User: An exposed leucine on a strand lies at the centre of the site I am studying, on a DUF2513 domain-containing protein from Eubacteriales. The target sequence is: MILNYDCFRDVLLYIEEQDNMKLNGDFKRIMLKDIKDHFSGKYTEEDVQYCVKNLFDGRFLEGLYSIDDNYKYENCKIYDVTFEGHKLAESIRPDSIWRKSKAKLKSVGISSINMISAVCVEVAKVAVTDPKFITDIANGIFK

The starting design, a 64-residue minibinder, is: MREVHATATREDGRFVLKSGTDELPEIILNGVSADAIESEVRWFLEQIYPDEELRIDVRIVDAQ

Backbone model:
Amino acid sequence: MILNYDCFRDVLLYIEEQDNMKLNGDFKRIMLKDIKDHFSGKYTEEDVQYCVKNLFDGRFLEGLYSIDDNYKYENCKIYDVTFEGHKLAESIRPDSIWRKSKAKLKSVGISSINMISAVCVEVAKVAVTDPKFITDIANGIFK
Amino acid sequence: MREVHATATREDGRFVLKSGTDELPEIILNGVSADAIESEVRWFLEQIYPDEELRIDVRIVDAQ
Repeated sequence: MILNYDCFRDVLLYIEEQDNMKLNGDFKRIMLKDIKDHFSGKYTEEDVQYCVKNLFDGRFLEGLYSIDDNYKYENCKIYDVTFEGHKLAESIRPDSIWRKSKAKLKSVGISSINMISAVCVEVAKVAVTDPKFITDIANGIFK
Repeated sequence: MREVHATATREDGRFVLKSGTDELPEIILNGVSADAIESEVRWFLEQIYPDEELRIDVRIVDAQ
């Protein structure tokens, strides 16, 4: 199975958006079916499931994930996005930064979740120190 | 009544739950405390066996 980079980005950002909905012990839990349904028509169920599995493997999500050789009981219950998960989400949210990260991942053929995260965070770090990026932020803030 | 026996072992800073049977898949538990494991396992089993009364025995091995 090959990770779909755009699916991975969209799934993490979607989960983070729902994370703001946590309440006093009566959490709105995010299950695998909820994510599959949300992305129906854009990504295959297999791509979505593989992205969620990788996010759990990389420790970007808190909750539980079932591992099932025949996919009969594959499911998840997501409580939270971890600190590292939010850091990754910040790195991939801006479209211009994401395009740079995706190009780098593709050019080297990176597929492991830990390396994907490392590349995305580093590309974002370099981008925000670019004088042009800082100038654009200042103009948008102070105009 | 369904009886489920499982062992939760701390592996690399998280719990991994295994039963040794096909009744329960392996479950990765990220950021779940030892005292919450049984309730999470009960929730998961209720998804698989919604019409059954469950007796759950989880042995916790915290070697961390």

How do they meet?

Model: All structures and binding outcomes here are computed, and none comes from measurement. That leucine, target Leu64, is covered by binder Ile27, Leu29, Glu40, Trp43 and Phe44. The binder's third strand pairs with the target backbone at Gly63 and Tyr65. Each variant is compared with the baseline, the best design so far.

User: Binder Ile28 pairs with target Tyr65 and touches Ile67, while binder Asn30 hydrogen-bonds to the target backbone at Phe56, Leu61 and Gly63. Is Ile28Phe+Asn30Ile better, worse or the same?

Model: Better, by prediction, and it becomes the baseline. The pairing with target Gly63 and Tyr65 survives. Phe28 rests on target Tyr65, and Ile30 against target Phe56, Arg59, Glu62 and Tyr65. Binder Arg14 gains bonds to target Asp57 and Tyr65, while binder Glu26 trades target Ile67 for Ser66. Burying more nonpolar surface probably helps, though neither substitution is isolated.

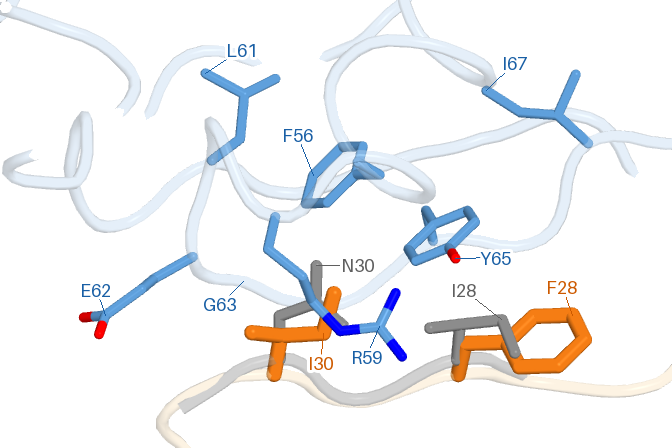
Ile28Phe+Asn30Ile, with old side chains gray, new ones orange, and target residues including Phe56, Arg59 and Tyr65 blue. The close-ups each come from a single predicted structure, whose polar contacts are dashed; a bond that most other predictions lack is treated as absent in the text.

User: Binder Glu40 forms a salt bridge with target Lys77 and a hydrogen bond to Tyr79; binder Phe44 touches target Leu64, Ser66 and Asn75. What does Glu40Gln+Phe44Ser do to the interaction?

Model: It is predicted to loosen it greatly, and no reliable binding arrangement emerges. Losing the charge, the large ring or both could be responsible.

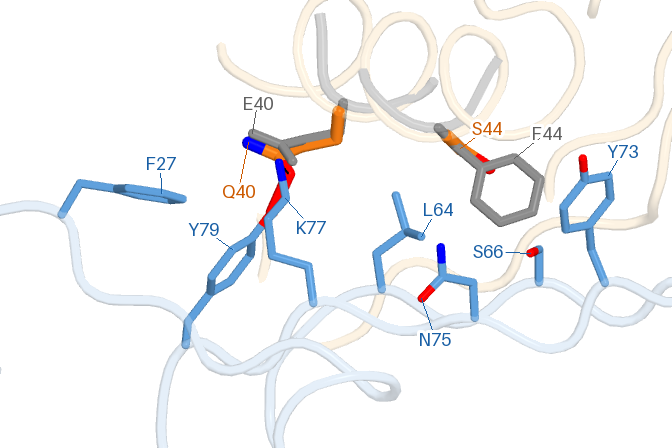
Glu40Gln+Phe44Ser with target Leu64, Ser66, Asn75, Lys77 and Tyr79.

User: Binder Arg14 bridges to target Asp57 and hydrogen-bonds to Tyr65, but sits beside the target's like-charged Arg59. Does Arg14Gln hold on as well?

Model: No, its modelled hold is far weaker. Gln14 hydrogen-bonds to target Arg59, but the Asp57 and Tyr65 links vanish, as does binder Asp12's backbone hydrogen bond with Arg59. Arginine's reach and charge apparently outweigh the nearby repulsion.

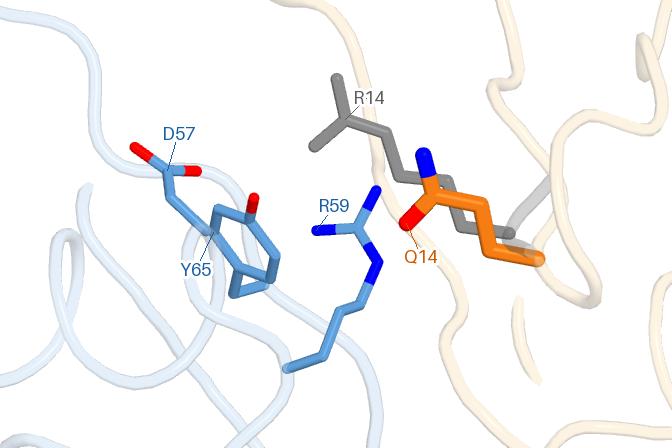
Arg14Gln with target Asp57, Arg59 and Tyr65.

User: Binder Glu26, in a loop, has a backbone hydrogen bond with target Ser66. Does Glu26Pro improve affinity?

Model: Yes, predicted affinity improves, and the substitution is carried forward. Pro26 keeps that bond and adds contact with target Tyr71. Proline restricts the backbone, so it may also steady the loop leading into the paired strand.

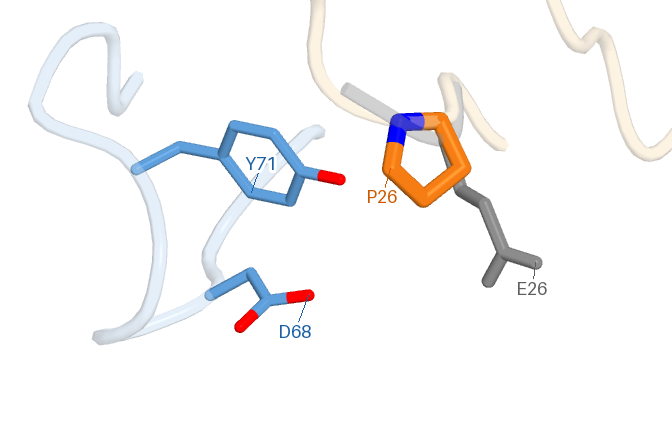
Glu26Pro with target Asp68 and Tyr71.

User: Binder Glu23 grazes target Tyr71, and Glu40, on the binder's helix, holds target Lys77 and Tyr79. Does Glu23Asp+Glu40Met stick better?

Model: No, computed binding is much worse. Asp23 still only grazes Tyr71. Met40 lies against target Gly63, Leu64 and Tyr79 without the salt bridge or hydrogen bond, and binder Asp12 loses its bridge to target Arg59. Nonpolar contact seems a poor replacement for the carboxylate, although Asp23 may contribute.

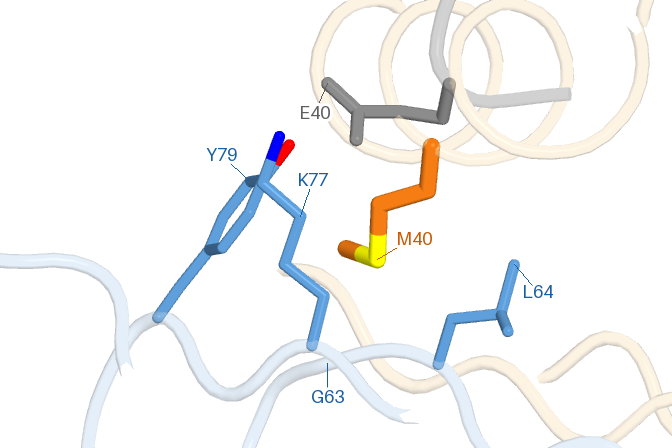
Glu40Met with target Gly63, Leu64, Lys77 and Tyr79.

User: Binder Ser19, in a loop, and Ala36, on the helix, have no lasting target contact. How does Ser19Thr+Ala36Glu compare?

Model: It is expected to match the baseline, which stays unchanged. Neither new side chain engages the target, plausibly why little changes, though binder Arg14 now touches target Arg59.

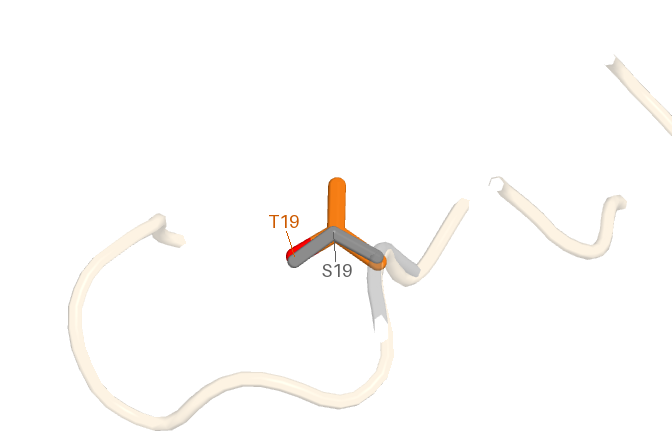
Ser19Thr, with no target residue near enough to draw.

User: Binder Lys18, on the second strand, makes no steady contact, and the binder's loop residue Leu24 brushes target Tyr71. Is Lys18Glu+Leu24Phe better, worse or the same?

Model: Worse, in the prediction. Glu18 stays out of contact, Phe24 only brushes Tyr71, and binder Pro26 loses its contact with that ring. The loop may shift, but the contacts do not reveal which substitution is responsible.

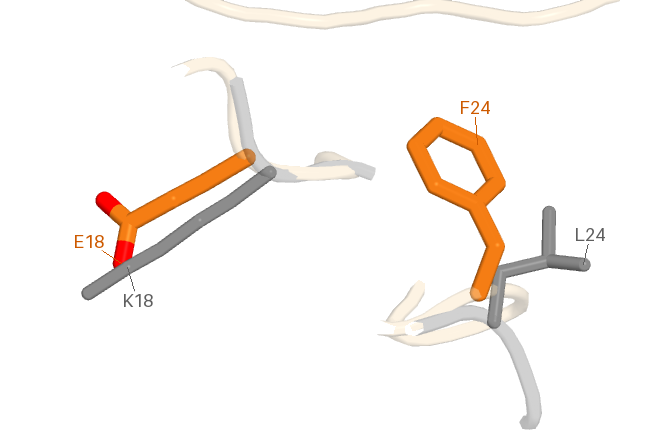
Lys18Glu+Leu24Phe, with no target residue near enough to draw.

User: Binder Val61, on the fourth strand, has no stable target contact. What does Val61Thr do to the interaction?

Model: Nothing notable; the modelled interaction holds, and the baseline keeps valine. Threonine is similarly shaped and also stays off the target, which probably explains the tolerance.

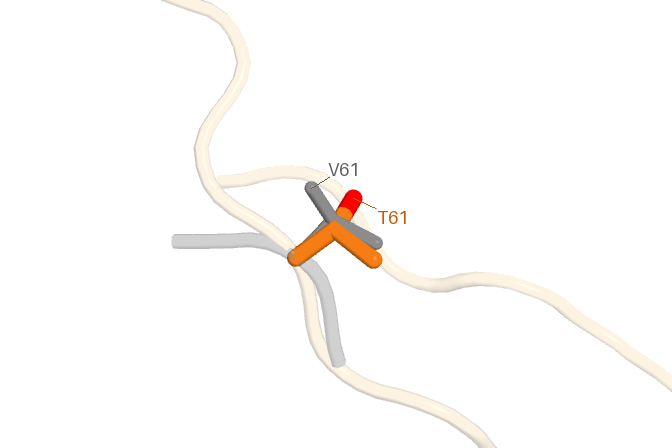
Val61Thr, with no target residue within drawing range.

User: Binder Ile27 rests on target Leu64, and binder Ile48 on target Tyr73. Does Ile27Leu+Ile48Leu hold on as well?

Model: No, it is predicted to hold far less well, with no dependable placement on the target. Leucine branches farther from the backbone, which might spoil the fit at either position or weaken the strand at 27.

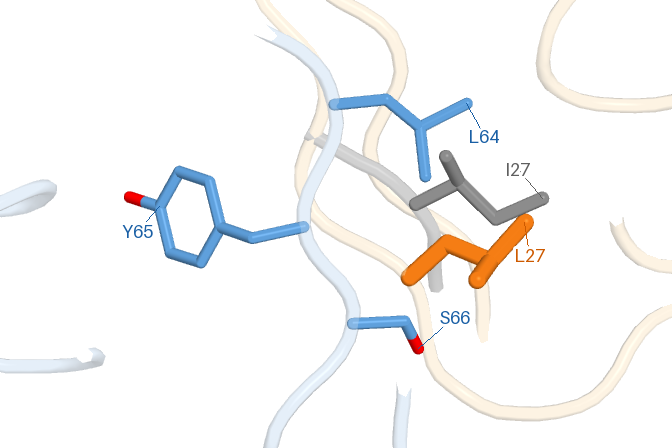
Ile27Leu laid onto the earlier design's pose, with target Leu64, Tyr65 and Ser66.

User: Binder Ser19 is still out of contact, and binder Leu24 skims target Tyr71. Does Ser19Thr+Leu24Phe improve affinity?

Model: Yes, computed affinity improves, and both enter the baseline. Thr19 makes no steady contact, but Phe24 settles on target Tyr73. Binder Glu23 also touches that ring and pairs with the backbone of target Lys72 and Tyr73, while binder Pro26 leaves target Tyr71. This reseated loop likely explains the gain. Each substitution appears earlier with another partner and no benefit, so context seems to matter.

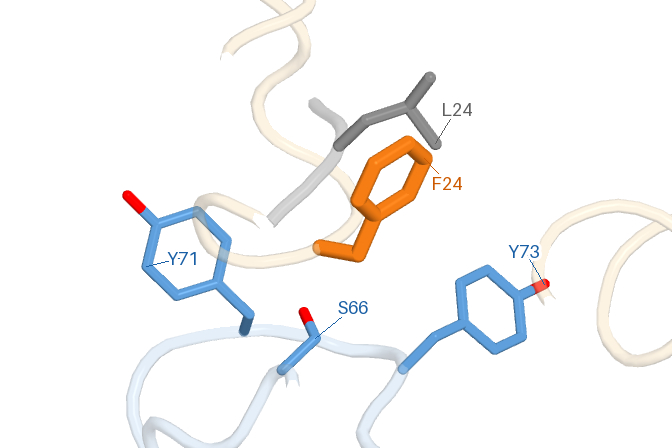
Leu24Phe, with the old binder laid onto the new pose, beside target Ser66, Tyr71 and Tyr73.

User: Binder Leu29 covers target Leu64, and binder Glu40 bonds to target Lys77 and Tyr79. Does Leu29Glu+Glu40Tyr stick better?

Model: No, predicted binding is far worse, and the binder's position becomes uncertain. Placing a charge against a leucine while removing the lysine's partner could be costly on both sides.

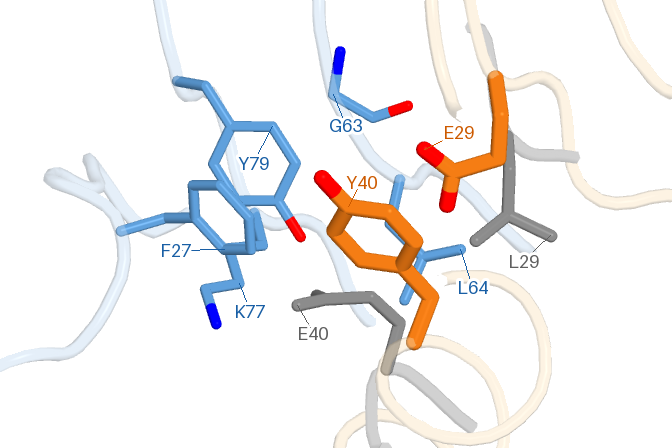
Leu29Glu+Glu40Tyr with target Gly63, Leu64, Lys77 and Tyr79.

User: Starting from those same contacts with target Leu64, Lys77 and Tyr79, how does Leu29Asn+Glu40Leu compare?

Model: It is expected to fall far below the baseline, and gives no trustworthy complex. Asparagine is presumably too polar to cover target Leu64, and leucine cannot form a salt bridge; their effects cannot be separated.

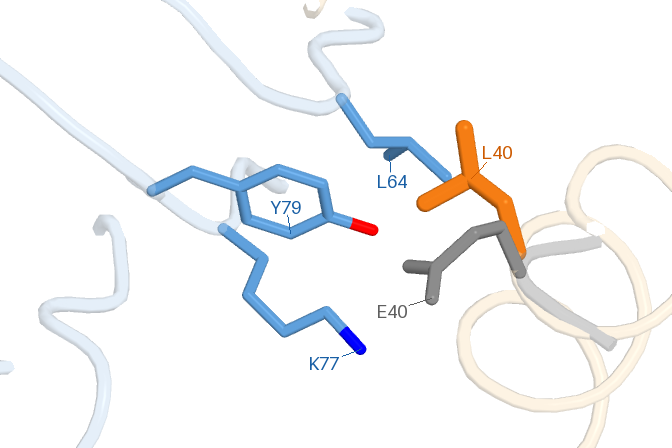
Glu40Leu laid onto the earlier design's pose, with target Leu64, Lys77 and Tyr79.

User: Binder Glu23 pairs with target Lys72 and Tyr73, and binder Phe28 pairs with and lies on target Tyr65. Is Glu23Asp+Phe28Gln better, worse or the same?

Model: Worse, as modelled. Asp23 loses the Lys72 bond. Gln28 keeps its Tyr65 contacts and adds a hydrogen bond, yet binder Arg14 releases target Asp57 and Tyr65, and binder Pro26 releases target Ser66. The surrounding losses seem to outweigh the local gain.

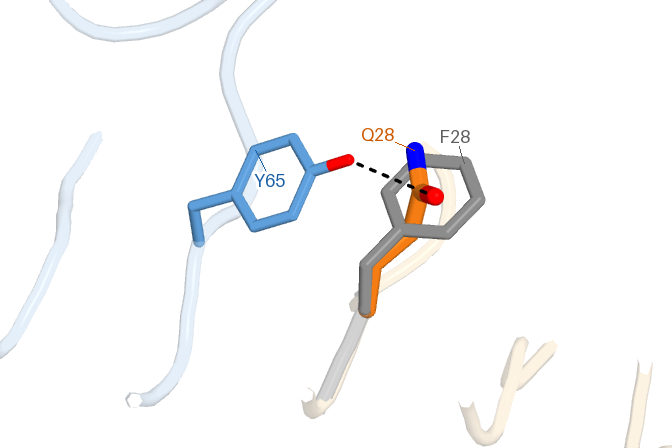
Phe28Gln with target Tyr65.

User: With binder Glu23 on the target's Lys72 and Tyr73, and binder Glu40 on its Lys77 and Tyr79, what does Glu23Lys+Glu40Ala do to the interaction?

Model: It loosens the predicted interaction sharply. Lys23 merely skims target Tyr71, Ala40 scarcely reaches target Leu64 and Tyr79, and binder Pro25 loses target Ser66 and Ile67. Binder Val32 and Trp43 gain contact with target Gly63 and Leu64 respectively, apparently too little to replace the lost polar bonds.

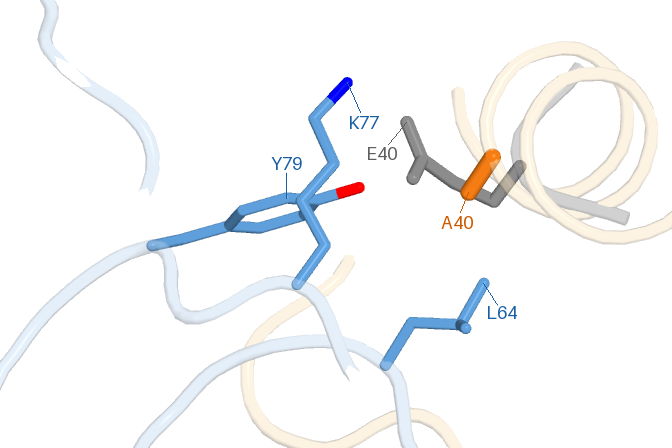
Glu40Ala with target Leu64, Lys77 and Tyr79.

User: Binder Phe24 lies on target Tyr73, and binder Ile30 among target Phe56, Arg59, Glu62 and Tyr65. Does Phe24Ile+Ile30Asp hold on as well?

Model: No, its computed hold is weaker. Ile24 only grazes target Tyr71, and binder Glu23's backbone pairing disappears. Asp30 bridges to target Arg59 but sits near the negative Glu62, and binder Arg14 loses target Asp57. Despite new contacts from binder Pro26 and Trp43, lost packing and charge repulsion probably dominate.

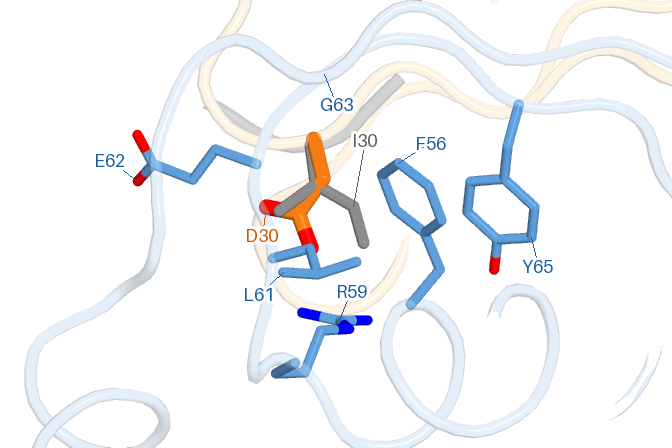
Ile30Asp with target Phe56, Arg59, Glu62 and Tyr65.

User: Binder Phe28 rests on target Tyr65, and binder Phe44 spans target Leu64, Ser66 and Asn75. How does Phe28His+Phe44Leu compare?

Model: It is predicted to underperform the baseline. His28 keeps the Tyr65 contacts, but Leu44 reaches only Leu64. Binder Arg14, Glu23 and Pro26 lose bonds to target Asp57, Lys72 and Ser66 respectively. The phenylalanines may help seat the whole interface, though neither is tested alone.

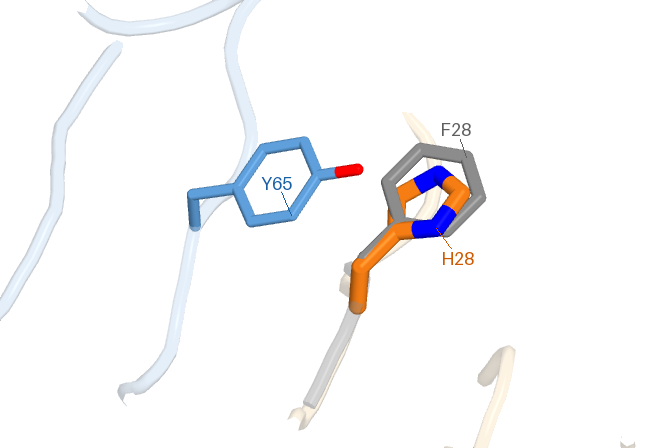
Phe28His with target Tyr65.

User: Which design comes out best, and what does this target want?

Model: The best carries Ser19Thr+Leu24Phe+Glu26Pro+Ile28Phe+Asn30Ile. It is predicted to bind far better than the start, with a confidently modelled interface. Its sequence is: MREVHATATREDGRFVLKTGTDEFPPIFLIGVSADAIESEVRWFLEQIYPDEELRIDVRIVDAQ

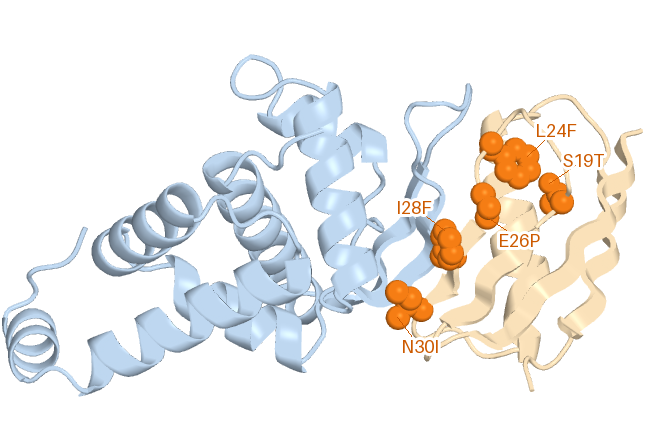
The final complex, with the target pale blue, the binder pale orange and side chains that differ from the start as orange spheres.

The predictions favor a binder strand paired with target Gly63 and Tyr65 and nonpolar on both faces: binder Ile27 and Leu29 on target Leu64, Phe28 on target Tyr65, and Ile30 toward target Phe56. In the preceding binder loop, they favor proline at 26 and, together with Thr19, phenylalanine at 24 against target Tyr73. The binder's helix adds bulky nonpolar cover through Trp43, Phe44 and Ile48.

They also favor two binder charges, Arg14 for target Asp57 and Glu40 for target Lys77 and Tyr79. Arg14's value is shown in isolation; every variant replacing Glu40 fares far worse, though each has a second substitution. The predictions argue against removing those charges, putting polar side chains at 28 through 30, shrinking Phe44, or assuming leucine can stand in for isoleucine at the interface.